# Shaping a nanobody to the helical face of a PhoU domain

The nanobody in this study covered a helical surface of a bacterial PhoU domain-containing protein. Charged and polar side chains made up most of this surface, with several leucines and an isoleucine set among them.

Target sequence: MLNKLPLLKPLIDIPRMSELAQSMVKDALDAFVRRDVDLARDVGQRDEELDLLRDQIFRELLTYMHAPSIGPDTIDRGIYLILVSRHLERIGDHASNIAENVAFLVEGRIVRHQKEEWWEEKDS

Starting nanobody: EVKLVESGGGLVQPGGSLRLSCAASGSTVRFYLMGWYRQTPGKQRDLVADILISGIAMYGDSVKGRFTISRDNTKNTVYLQMNSLKPEDTAVYYCYGKDSSHNHYWGQGTQVTVSS

Structure prediction before any mutation:
């Protein structure tokens, strides 16, 4: 395999973002069925990572699309990848909402007011 | 000030193993992404592997199945276990971290040489 092109970092991060979102959905549903608050909190922490990945992908794609030697097909591809990352983030948001409801059901907390990050453990 | 400090590089025969470590010293900056890049002279830096706080890792195609990345979030440390080393793996290996403000942090690099 000669002269492979370097991987574009967002092409690595999109599949990872998808894997993260899928794992969040699975674990949110498992946490709901099992009333597992620790697993629910872990889903909330992963949602923060998903948001950071979306931000990273956006920043990288903007840099890529502003490169002086870029062609028009690359701009279209960059926009498409941004839209894909938004959809993956929305999937993660739904999983996080399910996990938040598990924490409320089991611990009786009102997390929708967000005085504290519902997934962070308090000093006790 | 935060510094990334690599260790574990060196000379090894083909087929051998090395374990690289990289610890963040200084403040309590949390890296949501940590990993390793490598560079040979005259070439650009290539992703070897990186890993999220959640433990989801990605690998470059040439190292899949041979290298394993892991991290210890309590020590703010990332590890790279390199098995079945080939002469093509000879490079300077750089530790990499990215914080939640998207600041980039690079180590000084550690040399890995694979030769018979």

All structures were predicted and all outcomes came from a computed interface score, with no experimental confirmation. Residues are numbered sequentially along each chain, not by an antibody scheme.

In the starting model, the binder's CDR2 loop lay across target Arg16, Leu20 and Glu49, while CDR1 and CDR3 met target Leu52 and Gln56. Each round applied edits to the best binder so far, called the baseline.

## The three loops against the helices

Round 1 put lysine in place of Arg30 and tyrosine in place of Leu52, and the modelled interface deteriorated sharply. Binder Arg30 had formed a salt bridge with target Glu48, and binder Leu52 had rested against target Arg16 and Leu53. The variant could not be placed reliably. Tyrosine may have been too bulky, but neither edit was tested alone.

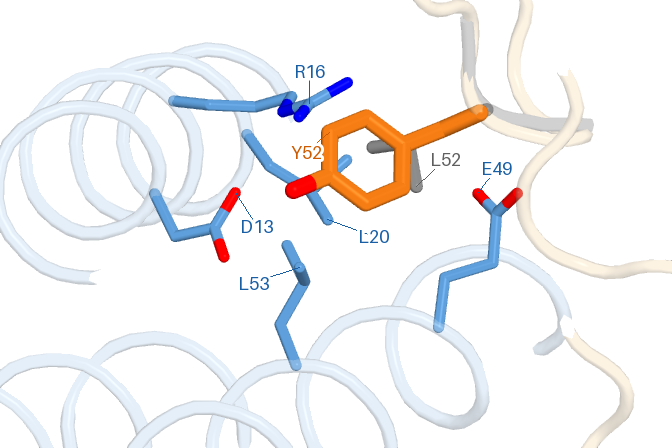
Tyrosine (orange) in place of binder Leu52 (gray), overlaid on the earlier pose near target Arg16, Leu20 and Leu53 (blue). In every panel, a dashed line is a polar contact in that particular model; only those that persist from model to model count as bonds in the text.

With histidine in place of Leu33 and aspartate in place of Leu52, round 2 was inferior by the score. Binder Leu33 had only grazed target Lys9, Arg16 and Gln56. No dependable pose emerged, though one possible cost was the exchange of nonpolar packing at binder position 52 for a negative charge near target Glu49.

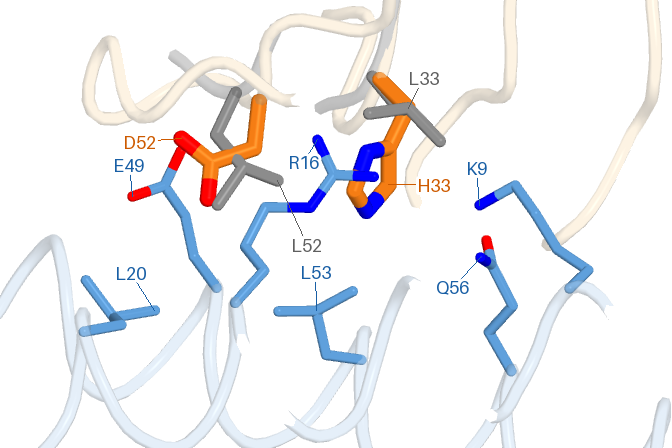
Aspartate in place of binder Leu52 and histidine in place of Leu33, overlaid on the earlier pose near target Lys9, Arg16 and Glu49.

Round 3 combined phenylalanine in place of Tyr32, isoleucine in place of Leu33 and phenylalanine in place of His102. Predicted binding was greatly reduced, and the binder's position became uncertain. Binder Tyr32 had hydrogen-bonded to target Gln56, so losing its hydroxyl may have mattered, although the edits could not be separated.

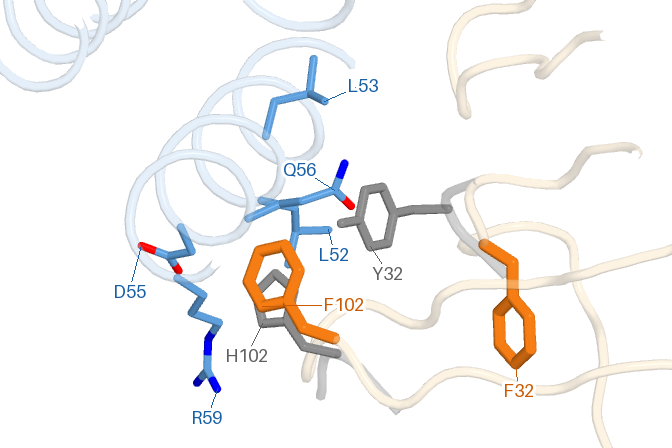
Phenylalanine in place of both His102 and Tyr32, overlaid on the earlier pose beside target Leu52, Gln56 and Arg59.

Asparagine in place of Leu52 and leucine in place of Ile53, in round 4, were predicted to destabilize the complex severely. Binder Ile53 had made a backbone hydrogen bond with target Glu49, but the new model was too uncertain to show its fate. Polar asparagine was perhaps a poor substitute for leucine's hydrocarbon surface.

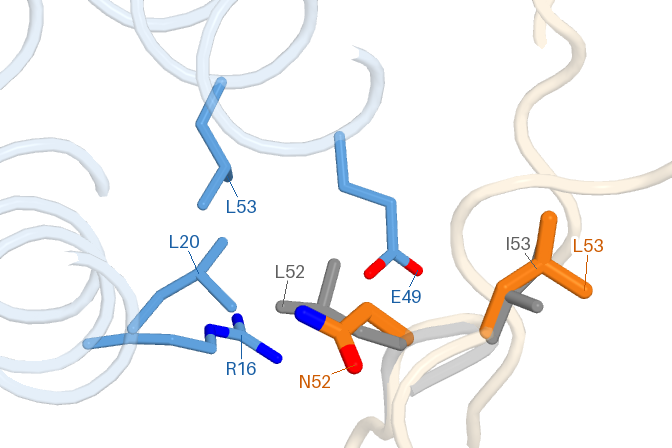
Asparagine in place of binder Leu52 and leucine in place of Ile53, overlaid on the earlier pose near target Arg16 and Glu49.

Round 5 brought glycine in place of Ile53, histidine in place of Ile56 and phenylalanine in place of His102. The modelled interface improved, and this design became the baseline. Binder Ile56 had only packed against target Arg16, Glu19 and Leu20. Histidine, whose ring can both pack and hydrogen-bond, bonded to target Arg16 and Ser23 while lying against Glu19, Leu20 and Arg46. Binder Gly53 kept the backbone bond with target Glu49. Binder Phe102 retained the old histidine's packing against target Leu52, Asp55, Gln56 and Arg59, and added a backbone hydrogen bond with Gln56.

The pose also shifted. Binder Leu52 moved from target Leu53 to Leu20, binder Tyr32 reached target Leu53, and binder Asp50 lost its salt bridge with target Lys9. This round alone could not assign the gain to any one edit.

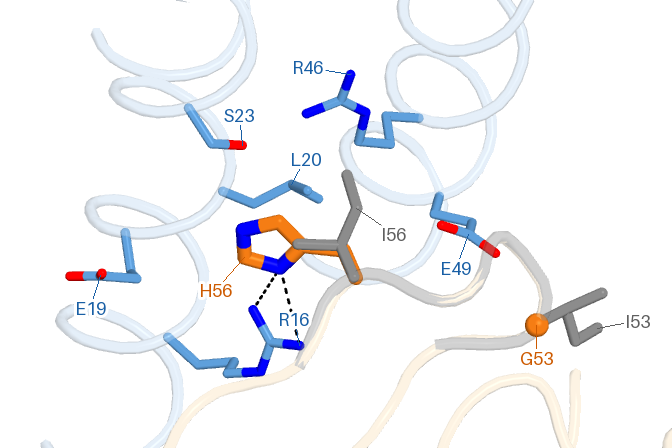
Histidine in place of Ile56 and glycine in place of Ile53 near target Arg16, Ser23 and Glu49, with the old binder overlaid on the new pose.

## The rings beside target Gln56 and Ser23

In round 6, tryptophan in place of Phe102 reduced predicted binding. The larger ring still met target Asp55, Gln56 and Arg59, but the contact with target Leu52 and the backbone bond with Gln56 disappeared. Binder His56 also left target Arg46. The indole may have been too large to let the loop settle as before.

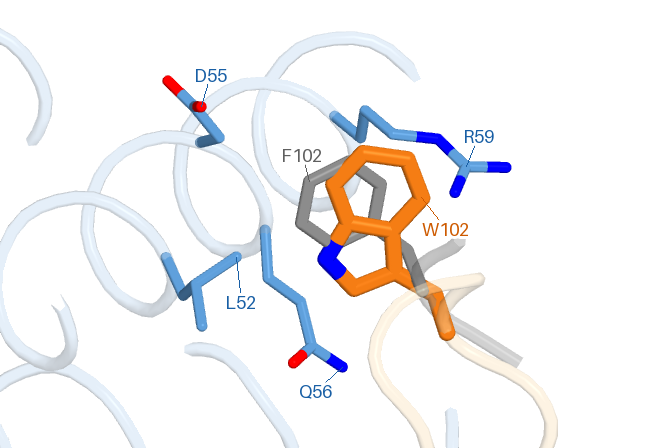
Tryptophan in place of Phe102, beside target Leu52, Asp55, Gln56 and Arg59.

Round 7 put phenylalanine in place of Tyr32, serine in place of Leu52 and leucine in place of His56, and was far inferior by the score. No trustworthy pose resulted. The edits removed polar groups facing target Gln56 and Ser23 and shrank a side chain covering target Leu20, and any of these losses could have contributed.

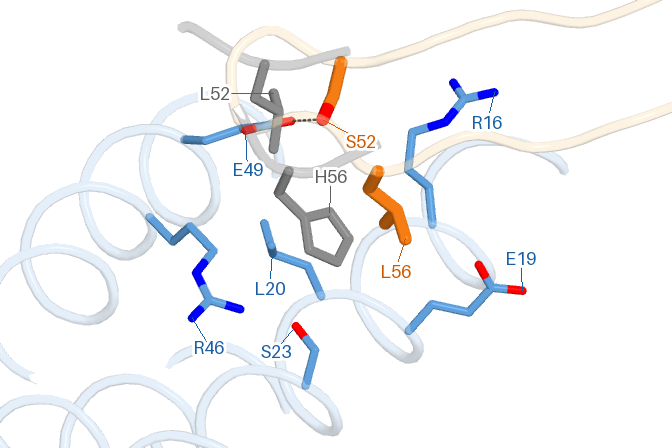
Leucine in place of binder His56 and serine in place of binder Leu52, near target Arg16, Leu20 and Ser23.

## The margins and the charges near target Asp13

Lysine in place of Ala57 and glutamine in place of Ser100 improved predicted binding in round 8, and both were carried forward. Binder Lys57, like the alanine, only brushed target Arg16. Binder Gln100 lightly touched target Leu52, where serine had lacked a consistent contact, and binder Met58 gained packing against target Pro15. These small changes did not clearly explain the gain.

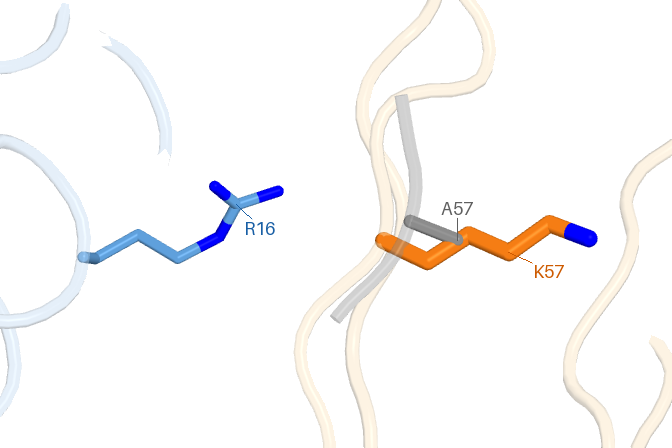
Lysine in place of Ala57, beside target Arg16.

Round 9, arginine in place of Lys98, was predicted to stabilize the complex and supplied the next baseline. Both side chains formed a salt bridge with target Asp13 and packed against target Gln56. The differences lay nearby: binder Ser101 gained a backbone hydrogen bond with target Arg59, and binder His104 traded a hydrogen bond to target Gln56 for packing against Lys9. Arginine's longer reach and broader charged group may have preserved the salt bridge while CDR3 found a better fit.

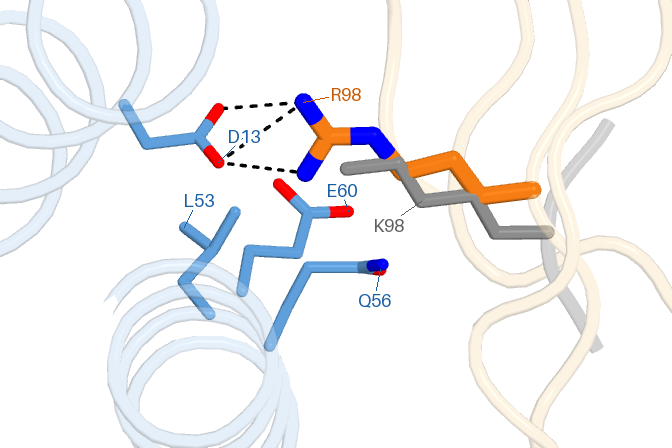
Arginine in place of Lys98, among target Asp13, Gln56 and Glu60.

## From target Glu49 across to Arg59

The modelled interface deteriorated greatly in round 10, with phenylalanine in place of Ser54. Serine had made both side-chain and backbone hydrogen bonds with target Glu49. Phenylalanine packed against target Gln45 and Glu49 but kept only the backbone bond. The binder shifted, and its His56 lost the hydrogen bonds to target Arg16. A small hydroxyl-bearing residue apparently suited this carboxylate better than a large nonpolar ring.

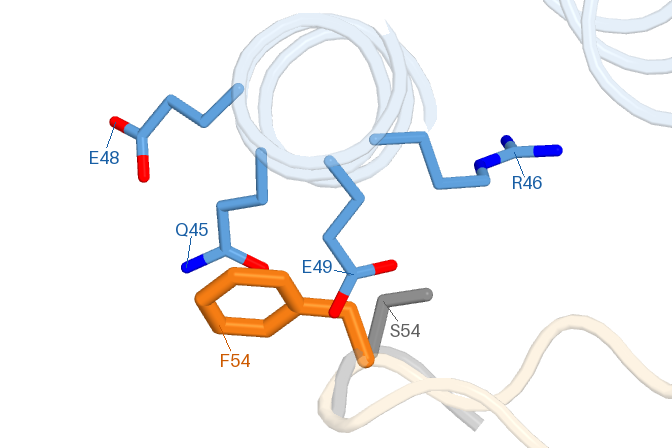
Phenylalanine in place of Ser54, beside target Gln45, Arg46 and Glu49.

Round 11 paired isoleucine in place of Tyr32 with tryptophan in place of His56, and predicted binding fell steeply. The variant had no well-defined pose. Isoleucine could not reproduce tyrosine's hydrogen bond to target Gln56, and tryptophan may have crowded the space around target Leu20 and Ser23.

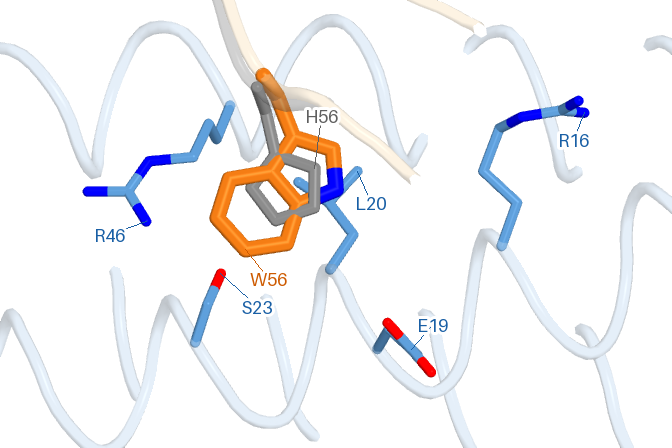
Tryptophan in place of His56, among target Arg16, Glu19, Leu20 and Ser23.

Leucine in place of Phe102 left predicted binding essentially unchanged in round 12, and the baseline kept phenylalanine. Leucine lost contact with target Leu52 but preserved the other packing and the backbone bond with target Gln56, while binder His104 gained packing against target Glu60. An aromatic ring therefore seemed dispensable, and losing target Leu52 was unlikely to be the whole explanation for tryptophan's result in round 6.

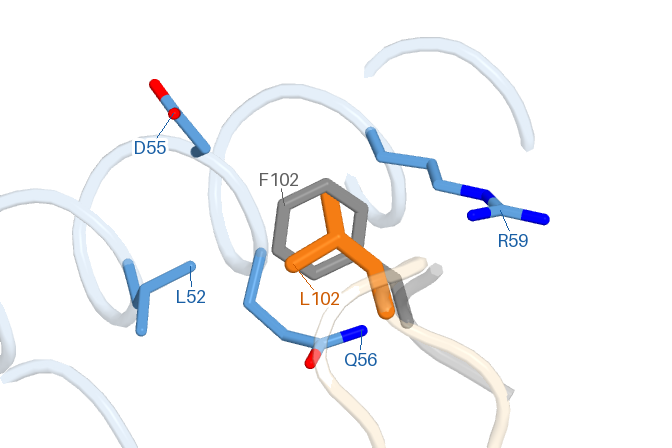
Leucine in place of Phe102, beside target Leu52, Asp55, Gln56 and Arg59.

Round 13 introduced lysine in place of Gly53, isoleucine in place of His56 and aspartate in place of His104. The design was inferior by the score. Binder Lys53 kept the backbone bond with target Glu49, and binder Asp104 formed a salt bridge with target Lys9 but gave up histidine's bond to Glu60. Binder Ile56 still packed, yet made no hydrogen bonds to target Arg16 or Ser23, and binder Tyr32 lost its bond to target Gln56. These losses, with binder Arg98 now near the similarly charged target Arg16, may have outweighed the new salt bridge.

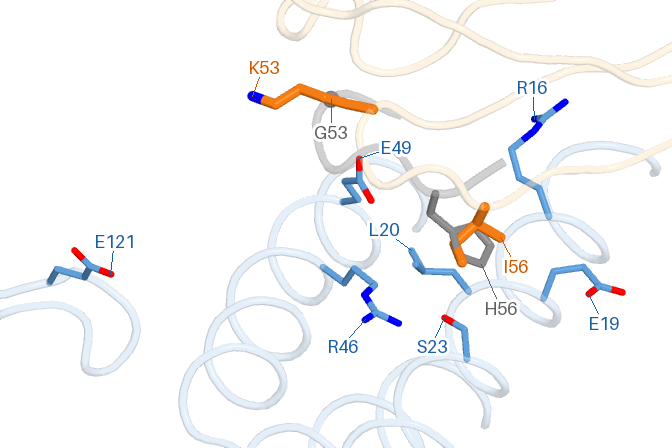
Isoleucine in place of His56 and lysine in place of Gly53, near target Arg16, Ser23 and Glu49.

In round 14, asparagine in place of Asp50 and aspartate in place of Ser54 were predicted to destabilize the complex strongly. Although no reliable pose was found, electrostatics offered a plausible reason. The first edit neutralized the salt-bridge partner of target Arg16, and the second set a negative charge where serine had bonded to target Glu49.

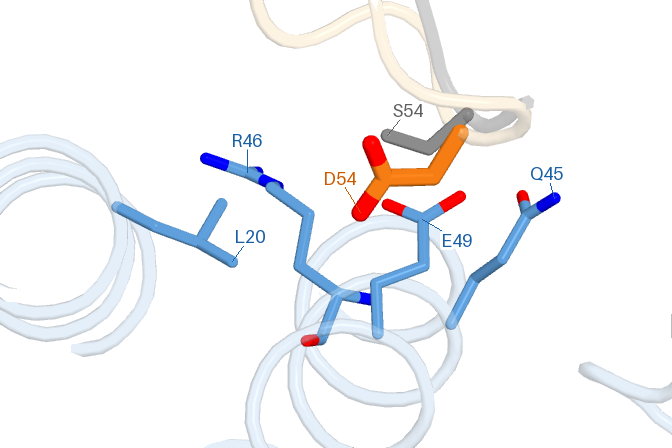
Aspartate in place of Ser54, overlaid on the earlier pose near target Gln45, Arg46 and Glu49.

Round 15 put histidine in place of Phe102, restoring the starting residue, and was far inferior by the score. Histidine hydrogen-bonded to target Gln56 but lost the backbone bond and the packing against target Asp55 and Gln56. As the pose moved, binder Tyr32 lost its contacts with target Leu53 and Gln56. Together with rounds 6 and 12, this single edit suggested a preference for a nonpolar side chain of moderate size.

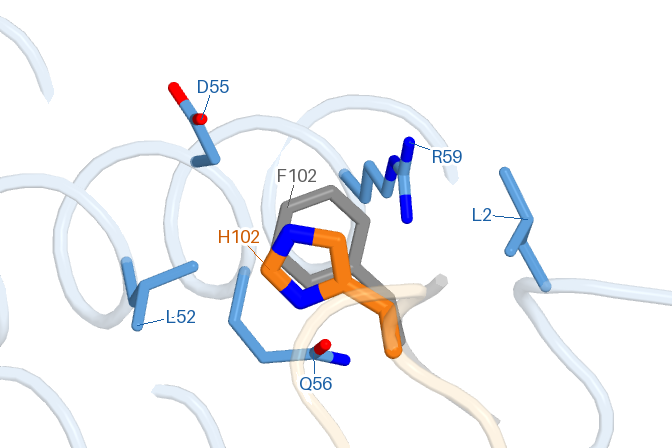
Histidine in place of Phe102, near target Leu52, Asp55, Gln56 and Arg59.

## CDR1 and the neighboring loops

With aspartate in place of Tyr32 and arginine in place of Tyr96, the modelled interface deteriorated severely in round 16. The binder could not be positioned with confidence. Its Tyr96 had only skimmed target Lys9, where arginine might be repelled, and a short carboxylate was unlikely to cover target Leu52 and Leu53 as Tyr32 had.

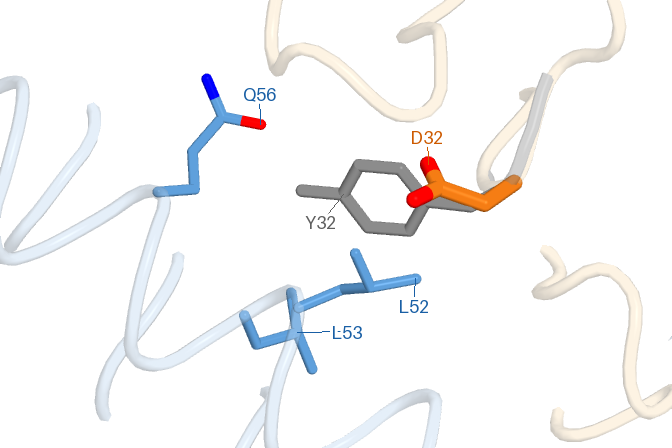
Aspartate in place of Tyr32, overlaid on the earlier pose beside target Leu52, Leu53 and Gln56.

Round 17 combined valine in place of Phe31, valine in place of Leu52 and serine in place of Lys57. Predicted binding was much reduced, and the pose was unresolved. Of the edited binder residues, only Leu52 had made substantial contact, against target Arg16, Leu20 and Glu49. Valine may have been too short, although the other edits could have acted indirectly.

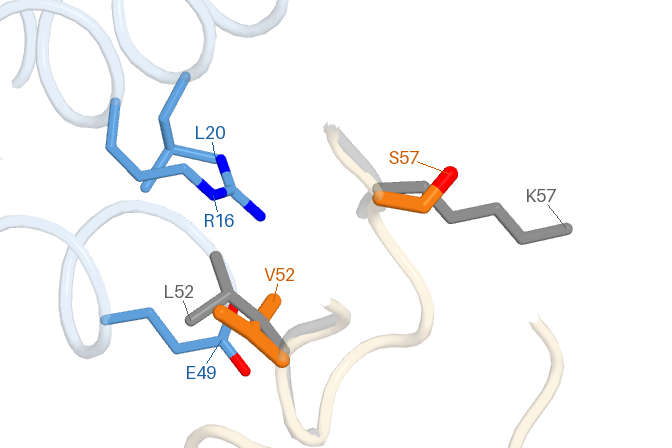
Valine in place of binder Leu52 and serine in place of Lys57, overlaid on the earlier pose near target Arg16, Leu20 and Glu49.

Leucine in place of Phe31 and aspartate in place of Tyr32 made round 18 far inferior by the score, with no dependable pose. Binder Phe31 had lacked a persistent target contact. The resemblance to round 16 pointed to the loss of Tyr32, without isolating it.

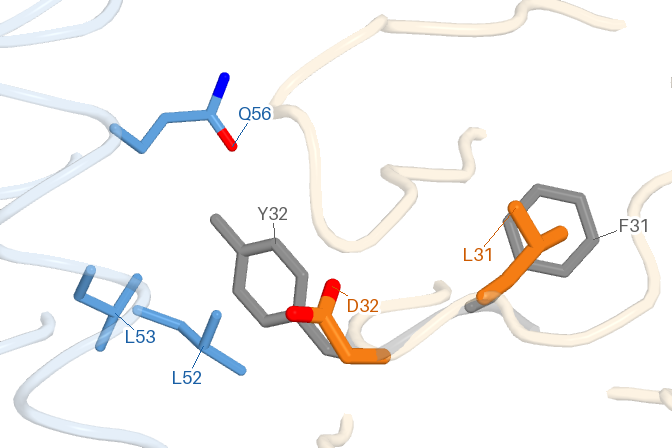
Aspartate in place of Tyr32 and leucine in place of Phe31, overlaid on the earlier pose near target Leu52, Leu53 and Gln56.

Round 19 put alanine in place of Ser54, isoleucine in place of His56 and histidine in place of Phe102, and was predicted to destabilize the complex greatly. Binder Ala54 lacked serine's side-chain bond to target Glu49, and binder Ile56 lacked the bonds to target Arg16 and Ser23. Binder His102 kept its packing and hydrogen-bonded to target Gln56, though the backbone bond was gone. The pose shifted, and binder Tyr32 lost its bond to Gln56. Packing apparently could not compensate for the disrupted polar network.

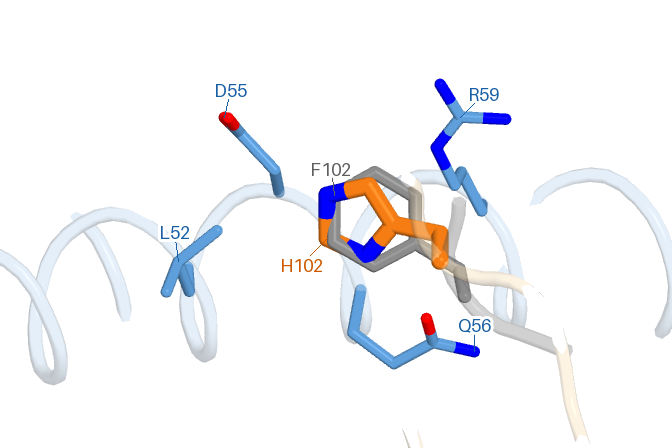
Histidine in place of Phe102, beside target Leu52, Asp55, Gln56 and Arg59.

## The interface as a whole

The best design was the baseline established in round 9. It carried Gly53, His56, Lys57, Arg98, Gln100 and Phe102, was far superior to the start by the score, and had a confidently predicted interface.

Final nanobody: EVKLVESGGGLVQPGGSLRLSCAASGSTVRFYLMGWYRQTPGKQRDLVADILGSGHKMYGDSVKGRFTISRDNTKNTVYLQMNSLKPEDTAVYYCYGRDQSFNHYWGQGTQVTVSS

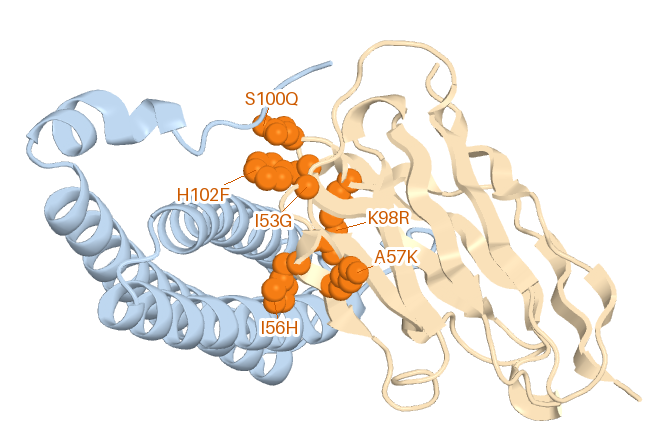
The final complex, with the target pale blue, the binder pale orange and the side chains that differ from the start as orange spheres.

The predictions favored a binder that combined close packing with well-placed polar partners. In CDR2, this meant an acid at position 50 for target Arg16, leucine at 52 against target Leu20, a small hydrogen-bond donor at 54 for target Glu49, and histidine at 56 for target Arg16 and Ser23. In CDR1, tyrosine at 32 covered target Leu52 and Leu53 while bonding to Gln56. Of these binder positions, only 54 was edited alone, so the other preferences were less certain.

In CDR3, single edits favored arginine over lysine at binder position 98, opposite target Asp13, and phenylalanine or leucine at 102, along target Asp55, Gln56 and Arg59. The predictions argued against tryptophan or histidine at 102 and a bulky ring at 54. More tentatively, they disfavored an acid facing target Glu49 and designs that gave up binder Tyr32, Asp50, Leu52 or His56.